# Reading a Helical Groove: A Nanobody Against a (p)ppGpp Synthetase/Hydrolase

Arg81 is the most distinctive residue of this site. It sits in a loop at the edge of a largely apolar helical surface, and with Arg92, on a nearby helix, it gives that edge a positive charge. Beside the pair lie Leu59, Leu69, Leu72, Ala73 and Leu76, all greasy and all helical. A binder must therefore satisfy two chemistries at once.

The target is a bifunctional (p)ppGpp synthetase/hydrolase, an enzyme that makes and breaks the bacterial alarmone (p)ppGpp; the sequence shown may be a single domain of it.

Target sequence: MSTLERAIVVATRAHEGQYDKGGAAYILHPLRVMMQVSTPEQRIVAVLHDVIEDTPLTLSDLAREGFTLKILAALLALSRRDGESYEDFVVRLGCDPLARTVKMADLADNSDLSRIACPGPADLARLARYRQASAYLQALA

The binder is a nanobody, numbered sequentially along its chain.

Starting design: EVQLVESGGGLVQAGGSLRLSCVASGITGGLEPLAWYRQPPGNERDWVATILVDLTEYADSVKGRFTVSRDNAKNTLYLQMNSLEPEDTATYYCWDQYRLIWGQGTLVTVSS

A model of the two together, with the target as the first chain:
Amino acid sequence: MSTLERAIVVATRAHEGQYDKGGAAYILHPLRVMMQVSTPEQRIVAVLHDVIEDTPLTLSDLAREGFTLKILAALLALSRRDGESYEDFVVRLGCDPLARTVKMADLADNSDLSRIACPGPADLARLARYRQASAYLQALA
Amino acid sequence: EVQLVESGGGLVQAGGSLRLSCVASGITGGLEPLAWYRQPPGNERDWVATILVDLTEYADSVKGRFTVSRDNAKNTLYLQMNSLEPEDTATYYCWDQYRLIWGQGTLVTVSS
Repeated sequence: MSTLERAIVVATRAHEGQYDKGGAAYILHPLRVMMQVSTPEQRIVAVLHDVIEDTPLTLSDLAREGFTLKILAALLALSRRDGESYEDFVVRLGCDPLARTVKMADLADNSDLSRIACPGPADLARLARYRQASAYLQALA
Repeated sequence: EVQLVESGGGLVQAGGSLRLSCVASGITGGLEPLAWYRQPPGNERDWVATILVDLTEYADSVKGRFTVSRDNAKNTLYLQMNSLEPEDTATYYCWDQYRLIWGQGTLVTVSS
């Protein structure tokens, strides 16, 4: 069975060379999300939550690392499908309790305007959407 | 459009075996969590087994007797049911957790 430490190594290597909109190393986002959740399973999912969407790694690669079916299912739920509306995506991932918990932390990190130097109308519109999604998911818990 | 169609149900004597199939149509690749659920007469649906990639999990009541497997070339999920007991009598459903789609069900009746 793979560990939280192994998940951090995998995520760090997979995101190497990626940057956020503010120019910071992308890995800092999954790490902050990981620190906002409490159980080992939640932290593993949190640190890996963007790996499938944003890196060449696949669910098969993560299965070979020894991550459990429960963790892999949550990671897949956190991956938006082609053609899926954001609202449908949030409803779908909300059906997985582990994915739901991690997504609420993800939304909280993405809603932190202090890391955006000059927030514009698009940033504020995105924030409103995130607050809507967070309220929906919290009502399910 | 994705559809799930179960087959292989029927009447079997206690101690016997059946193999259920769930054919998924309209799927274009991807590794979904696929699951079997069952609904005994007059009861709610109960989880039976899940497969994702090559990983499997089973409800305690079926561990060691049932095996879930997948043939990706045929887009087919299987449930091999051995050592069947009358308590296994139920309508068995295939579930695609990623797409939130149920199949129509296939009835399994286990007689004593």

Its CDR2 lies over the leucines: Thr50, Leu52, Leu55 and Glu57 all touch target Leu69, Leu52 also covers Leu72 and Ala73, and Val53 meets Leu59. From CDR1, Leu31 reaches Leu59 and Pro33 reaches Ala73 and Leu76. In CDR3, Tyr98 and Leu100 approach the arginine edge, with Arg99 close to Arg81.

Structures and binding outcomes alike are computed by a model that judges the interface; none is measured. Each mutant is compared with the best design so far.

## 1. p.Leu52Trp

The way I see it, p.Leu52Trp is a large predicted loss for binding, and the starting design stays in place. Leu52, in CDR2, rests on target Leu69, Leu72 and Ala73. With tryptophan there, the model finds no placement it trusts, so no new contacts can be read. The likely reason is size: the indole is much bulkier than the leucine it replaces.

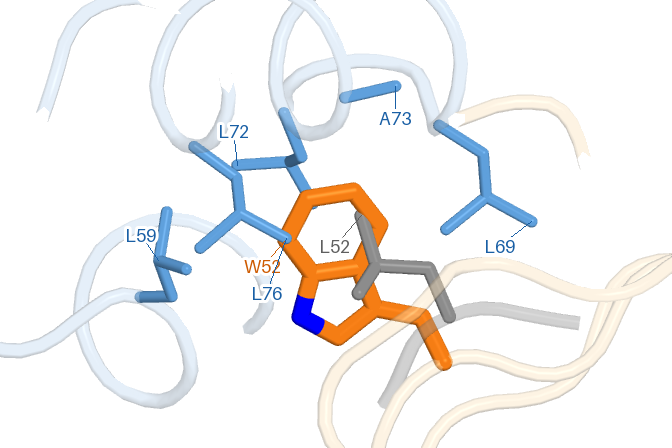
Close-up of p.Leu52Trp, old side chain gray and new one orange, with target Leu59, Leu69, Leu72, Ala73 and Leu76 in blue. Each close-up shows one of several predicted models, with close polar atoms joined by dashes; the description keeps to bonds found in a majority of the models.

## 2. p.Glu57Gln with p.Arg99Gly

Probably, p.Glu57Gln and p.Arg99Gly together leave the binder holding the target less tightly, so the mutant is set aside. Glu57, in CDR2, lies against Leu69. Gln57 keeps that contact, adds Thr68, and its side chain hydrogen-bonds to the backbone of Phe67 and Leu69. Gly99, in CDR3, has no steady contact where Arg99 stood near Arg81. The whole pose shifts, and both Pro33 and Tyr98 lose Leu76. The lost apolar contact may outweigh the new hydrogen bonds, though the pair cannot say which substitution is responsible.

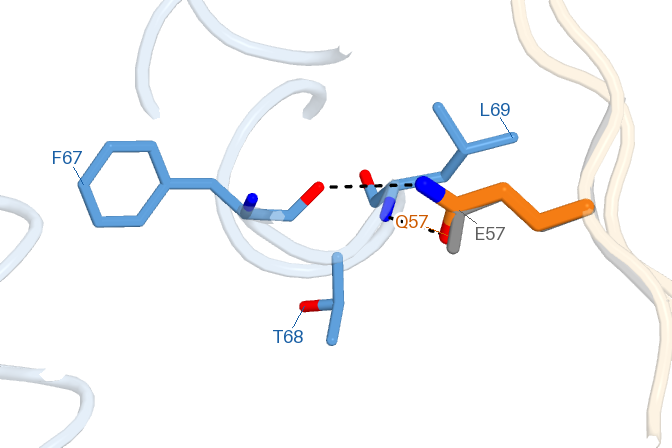
Close-up of p.Glu57Gln, the old binder laid onto the new pose, with target Phe67, Thr68 and Leu69.

## 3. p.Arg99Tyr

When p.Arg99Tyr is introduced, the predicted complex with the target is about the same, and the starting design is kept. Arg99 brings a positive charge close to the like charge of Arg81. Tyr99 removes that charge but makes only glancing contact with Arg81. It seems that the repulsion costs little here, and that the tyrosine finds little to replace it with.

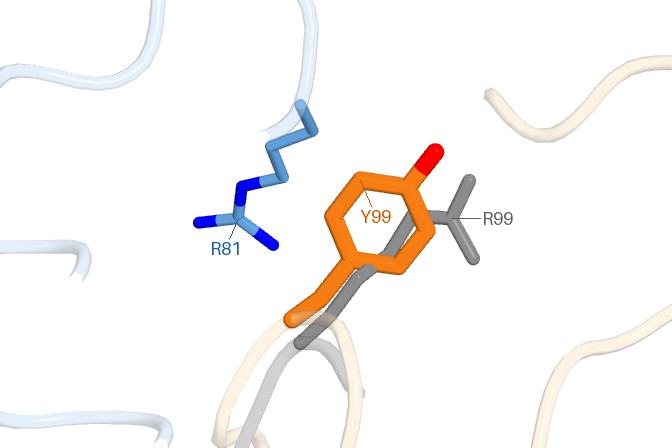
Close-up of p.Arg99Tyr beside target Arg81.

## 4. p.Tyr98Phe

Seemingly, the p.Tyr98Phe variant's affinity for the target, compared with that of the best design so far, is about the same by prediction; the starting design remains the reference. Tyr98, in CDR3, lies against Leu76, Arg81 and Arg92, while its backbone hydrogen-bonds to Arg81. Phe98 preserves all of this. Only the hydroxyl is gone, and it appears to contribute little. Arg99 also moves out of Arg81's reach, with no visible benefit.

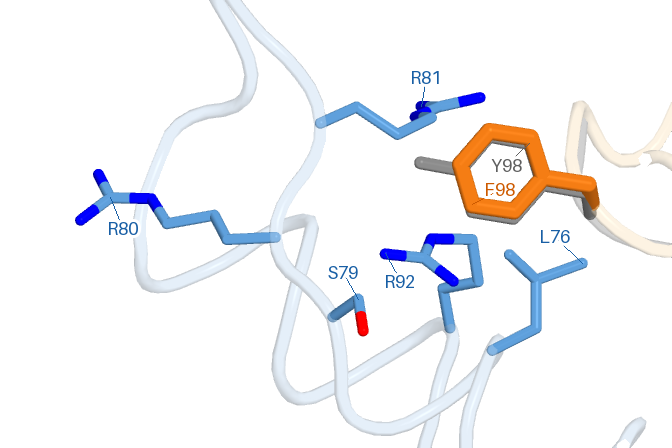
Close-up of p.Tyr98Phe with target Leu76, Ser79, Arg80, Arg81 and Arg92.

## 5. p.Leu52Val with p.Leu100Gly

Binding with p.Leu52Val and p.Leu100Gly is predicted to worsen greatly, and neither is carried forward. Leu52 covers Leu69, Leu72 and Ala73; Leu100, in CDR3, lies against Arg92 and Cys95. The model cannot place the mutant reliably. Both substitutions shrink an apolar side chain, which plausibly leaves the surface underfilled, but their separate shares are unknown.

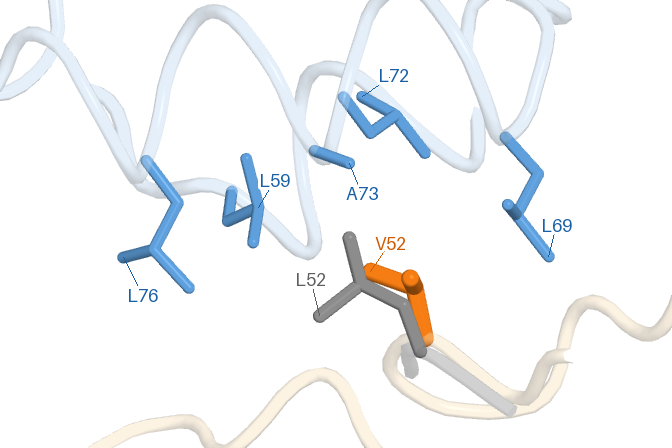
Close-up of p.Leu52Val with target Leu59, Leu69, Leu72, Ala73 and Leu76.

## 6. p.Arg99Lys with p.Leu100Trp

Following p.Arg99Lys and p.Leu100Trp, the binder–target complex shows severely impaired binding in the prediction, and the starting design still stands. Lys99 keeps the positive charge near Arg81, while Trp100 puts a large aromatic ring where Leu100 meets Arg92 and Cys95. No dependable pose emerges. The added bulk at 100 is a reasonable suspect, not a proven one, since the two changes come together.

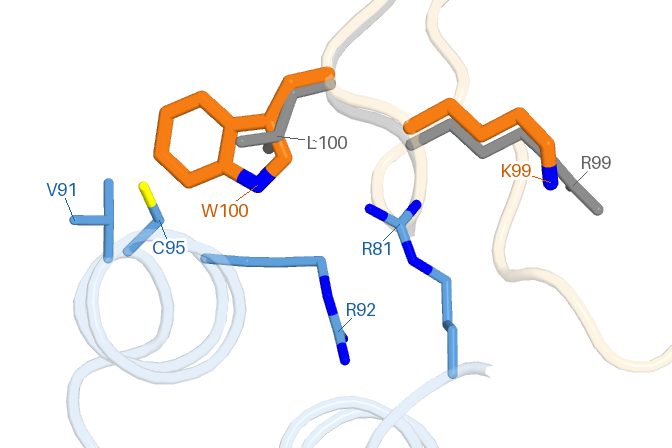
Close-up of p.Leu100Trp and p.Arg99Lys, the variant laid onto the earlier design's pose, with target Arg81, Val91, Arg92 and Cys95.

## 7. p.Glu57Gln

The way I see it, p.Glu57Gln is a large predicted loss for binding, so Glu57 stays. It lies against Leu69, and glutamine has nearly the same size and shape; what disappears is the negative charge. That charge may matter, but the one listed contact, with a leucine, does not explain why. Nor can the model's uncertain placement of the mutant show what Gln57 does instead.

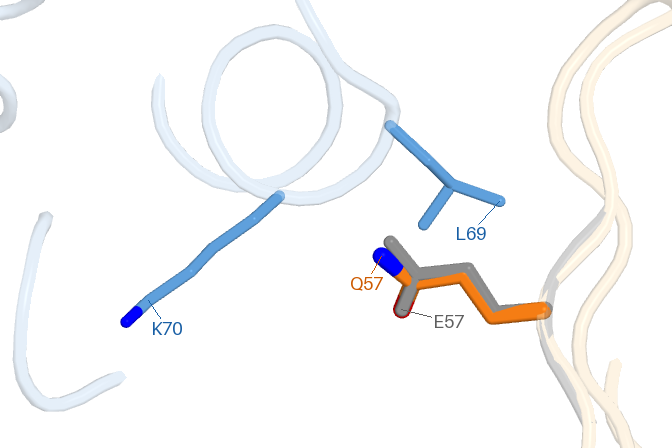
Close-up of p.Glu57Gln, the variant laid onto the earlier design's pose, with target Leu69 and Lys70.

## 8. p.Val53Leu with p.Tyr98Asp

Probably, p.Val53Leu and p.Tyr98Asp together leave the binder holding the target more tightly, and this mutant becomes the best design so far. Leu53, in CDR2, covers Leu59 just as Val53 did. Asp98 keeps the backbone hydrogen bond to Arg81 and forms salt bridges with Arg81 and Arg92, giving up Tyr98's contact with Leu76. A negative charge between two arginines is a natural match, though the larger leucine may share the credit.

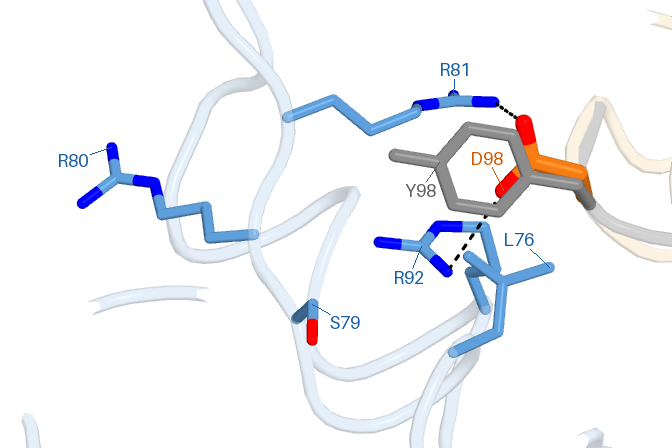
Close-up of p.Tyr98Asp with target Leu76, Ser79, Arg80, Arg81 and Arg92.

## 9. p.Leu53Ser with p.Leu100Ser

When p.Leu53Ser and p.Leu100Ser are introduced, the predicted complex with the target is far weaker, and the mutant is dropped. Leu53 covers Leu59, and Leu100 lies against Arg92. Serine is small and polar, poorly suited to replacing either apolar contact, and the model loses confidence in the pose. Which position matters more remains open.

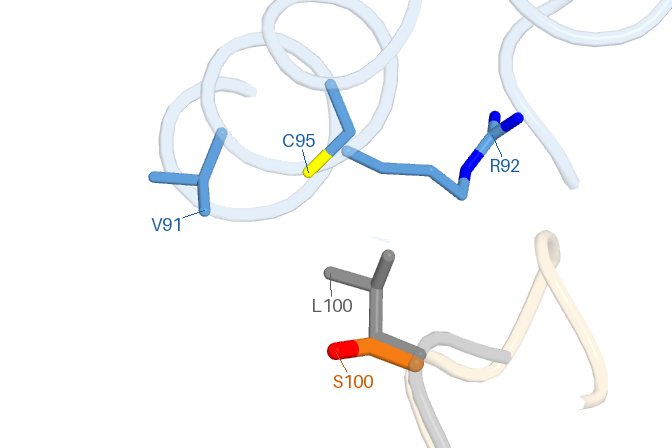
Close-up of p.Leu100Ser, the variant laid onto the earlier design's pose, with target Val91, Arg92 and Cys95.

## 10. p.Leu52Ala

Seemingly, the p.Leu52Ala variant's affinity for the target, compared with that of the best design so far, is much lower by prediction, so Leu52 is retained. In this background Leu52 touches Leu59 as well as Leu69, Leu72 and Ala73. Alanine is probably too short to cover that patch, and no reliable pose is found.

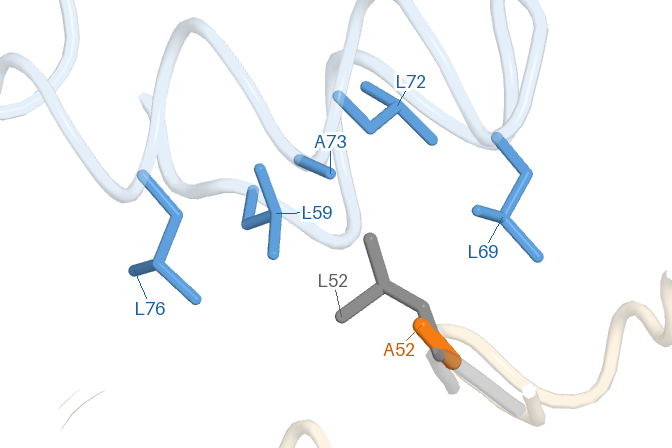
Close-up of p.Leu52Ala, the variant laid onto the earlier design's pose, with target Leu59, Leu69, Leu72, Ala73 and Leu76.

## 11. p.Leu52Phe

Binding with p.Leu52Phe is predicted to worsen, and the substitution is not kept. This time the pose can be read: Phe52 holds Leu69, Leu72 and Ala73 and gains Leu76, but gives up Leu59, while Pro33 picks up Ala73. The ring is apolar yet larger and flatter than leucine, and it apparently suits this patch less well despite the added contacts.

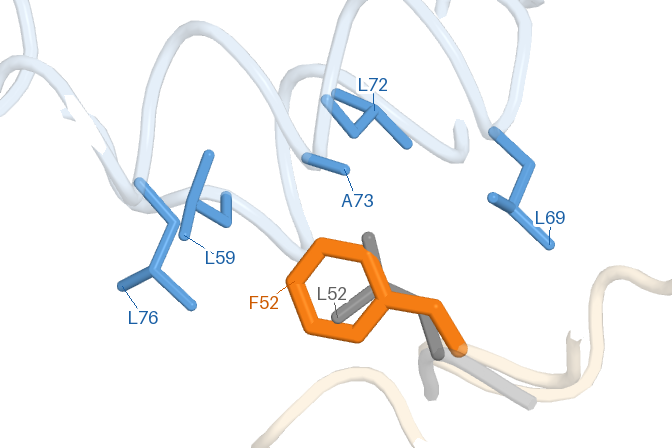
Close-up of p.Leu52Phe with target Leu59, Leu69, Leu72, Ala73 and Leu76.

## 12. p.Asp98Gln

Following p.Asp98Gln, the binder–target complex shows improved binding in the prediction, and Gln98 enters the best design so far. Asp98's salt bridges with Arg81 and Arg92 disappear. In their place, Gln98 hydrogen-bonds to Arg92 and lies against Leu76, while the backbone hydrogen bond to Arg81 persists. A longer, neutral side chain can perhaps serve the apolar and polar neighbors together, which aspartate does not.

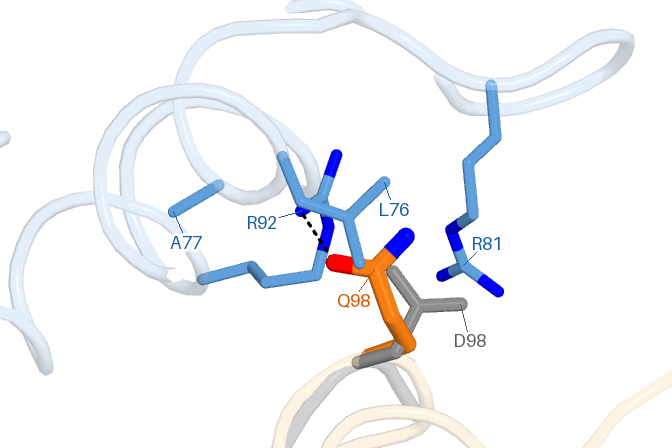
Close-up of p.Asp98Gln with target Leu76, Ala77, Arg81 and Arg92.

## 13. p.Leu52Tyr with p.Gln98Met

The way I see it, p.Leu52Tyr with p.Gln98Met is a large predicted loss for binding, and both residues revert. Leu52 covers its four apolar neighbors, and Gln98 joins Leu76 to the arginines. Tyrosine brings bulk and a hydroxyl to the first site; methionine cannot hydrogen-bond to Arg92 as glutamine does. Either could be at fault, and the pose is too uncertain to decide.

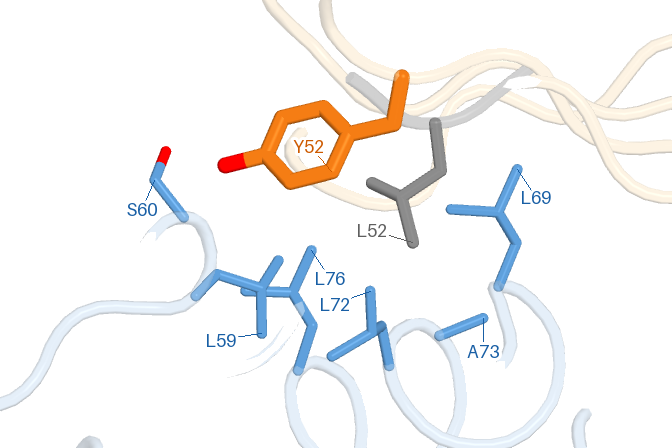
Close-up of p.Leu52Tyr with target Leu59, Ser60, Leu69, Leu72, Ala73 and Leu76.

## 14. p.Ile51Val

Probably, p.Ile51Val leaves the binder holding the target less tightly, so Ile51 remains. This CDR2 residue only grazes Leu69, and Val51 does the same. The contacts do not account for the drop.

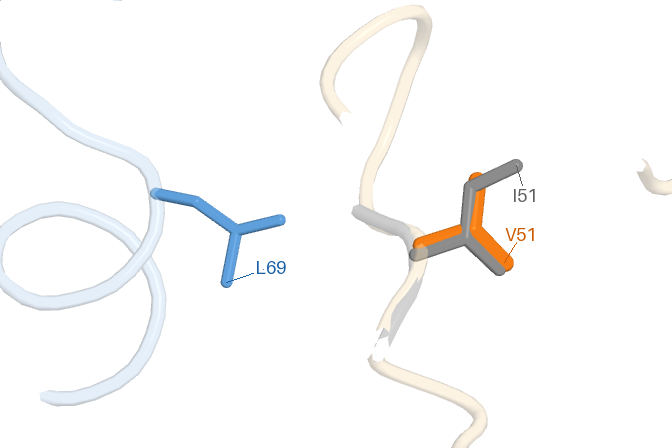
Close-up of p.Ile51Val beside target Leu69.

## 15. p.Leu52Phe with p.Arg99Lys

When p.Leu52Phe and p.Arg99Lys are introduced, the predicted complex with the target is weaker, and the best design so far is unchanged. Phe52 again trades Leu59 for Leu76, and Pro33 again gains Ala73. Lys99, like Arg99, makes only slight contact with Arg81. Since phenylalanine alone is also predicted to weaken binding, it may account for the loss, but lysine is not tested separately.

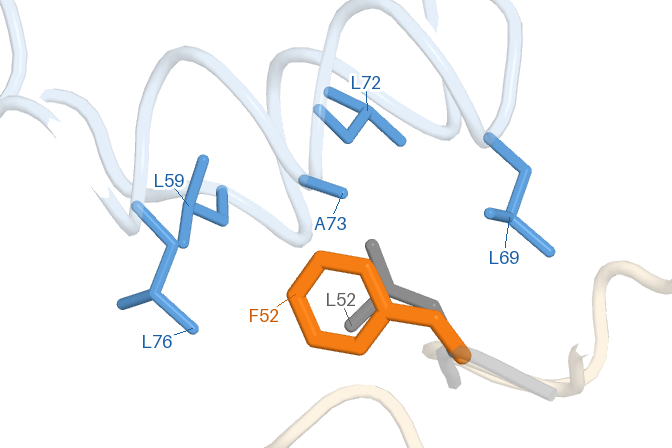
Close-up of p.Leu52Phe with target Leu59, Leu69, Leu72, Ala73 and Leu76.

## 16. p.Leu55Pro with p.Leu100Ile

Seemingly, the affinity of the variant with p.Leu55Pro and p.Leu100Ile, compared with that of the best design so far, is much lower by prediction, and neither change survives. Leu55, in CDR2, touches Leu69; Leu100 touches Arg92 and Cys95. Proline restricts the backbone and may disturb the loop, whereas isoleucine is a milder change of shape. With no trustworthy pose, the blame cannot be divided.

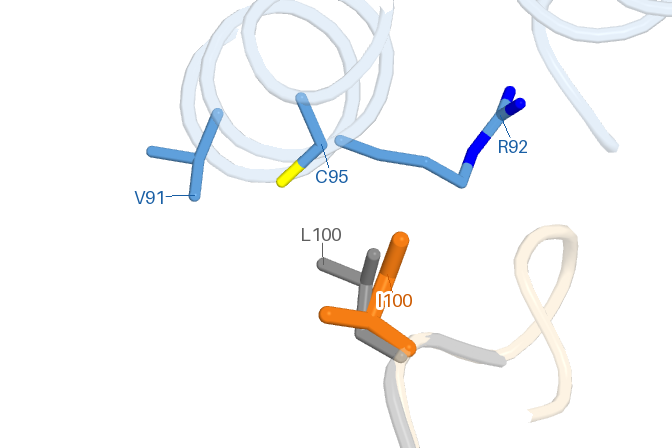
Close-up of p.Leu100Ile, the variant laid onto the earlier design's pose, with target Val91, Arg92 and Cys95.

## 17. p.Leu52Val with p.Leu53Phe

Binding with p.Leu52Val and p.Leu53Phe is predicted to worsen greatly, and both leucines stay. Leu52 spans Leu59, Leu69, Leu72 and Ala73, with Leu53 beside it on Leu59. One side chain shrinks as its neighbor grows, which may upset how the two share the surface. The model gives no confident placement, and the effects remain entangled.

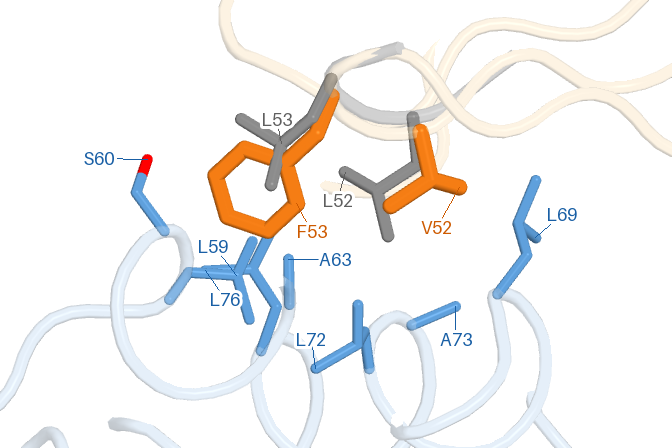
Close-up of p.Leu52Val and p.Leu53Phe, the variant laid onto the earlier design's pose, with target Leu59, Ser60, Ala63, Leu69, Leu72, Ala73 and Leu76.

## The design that remains

The best design overall is the mutant from section 12, which differs from the start by p.Val53Leu and p.Tyr98Gln. It is predicted to bind far better than the starting design, with a confidently modelled interface. Beyond the contacts already described, binder Gln97 hydrogen-bonds to target Asp96.

Final design: EVQLVESGGGLVQAGGSLRLSCVASGITGGLEPLAWYRQPPGNERDWVATILLDLTEYADSVKGRFTVSRDNAKNTLYLQMNSLEPEDTATYYCWDQQRLIWGQGTLVTVSS

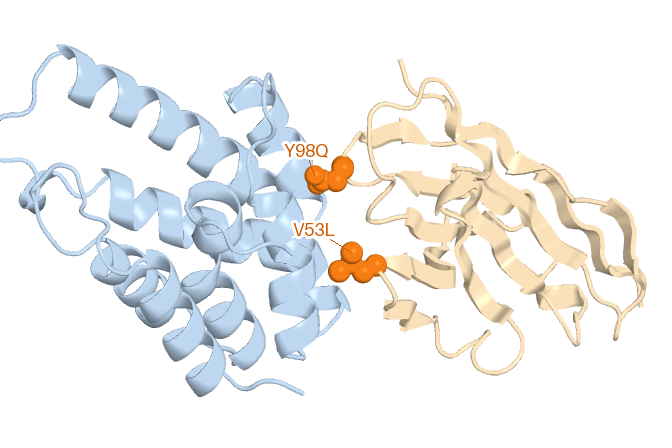
The whole final complex, target pale blue and binder pale orange, with the side chains that differ from the start as orange spheres.

## What this target wants from a binder

The predictions favor an apolar CDR2 set over the helical leucines, and a CDR3 that meets the arginine edge with a polar side chain.

Position 52 carries the clearest lesson. Leucine is preferred there: alanine and tryptophan each fail badly alone, phenylalanine is worse but still readable, and valine and tyrosine fail in company with other changes. Medium size and no polarity look best. At 53, leucine sits in the best design, but its benefit is never separated from that of Asp98; serine and phenylalanine appear only in failed pairs.

At 98, tyrosine and phenylalanine are equivalent, aspartate arrives in an improved pair, and glutamine then improves on aspartate by itself. The predictions thus favor a side chain that can hydrogen-bond to Arg92 while touching Leu76. Position 99 matters less: tyrosine there changes little, and a positive charge facing Arg81 earns no evident reward.

Leu100 is best left alone, since glycine, serine, tryptophan and isoleucine all accompany large losses, though never as single changes. The same caution covers Leu55, where proline is tried only in a pair. Glu57 and Ile51 also merit keeping: even their conservative replacements, glutamine and valine, are predicted to weaken binding when made alone, for reasons the contacts do not reveal.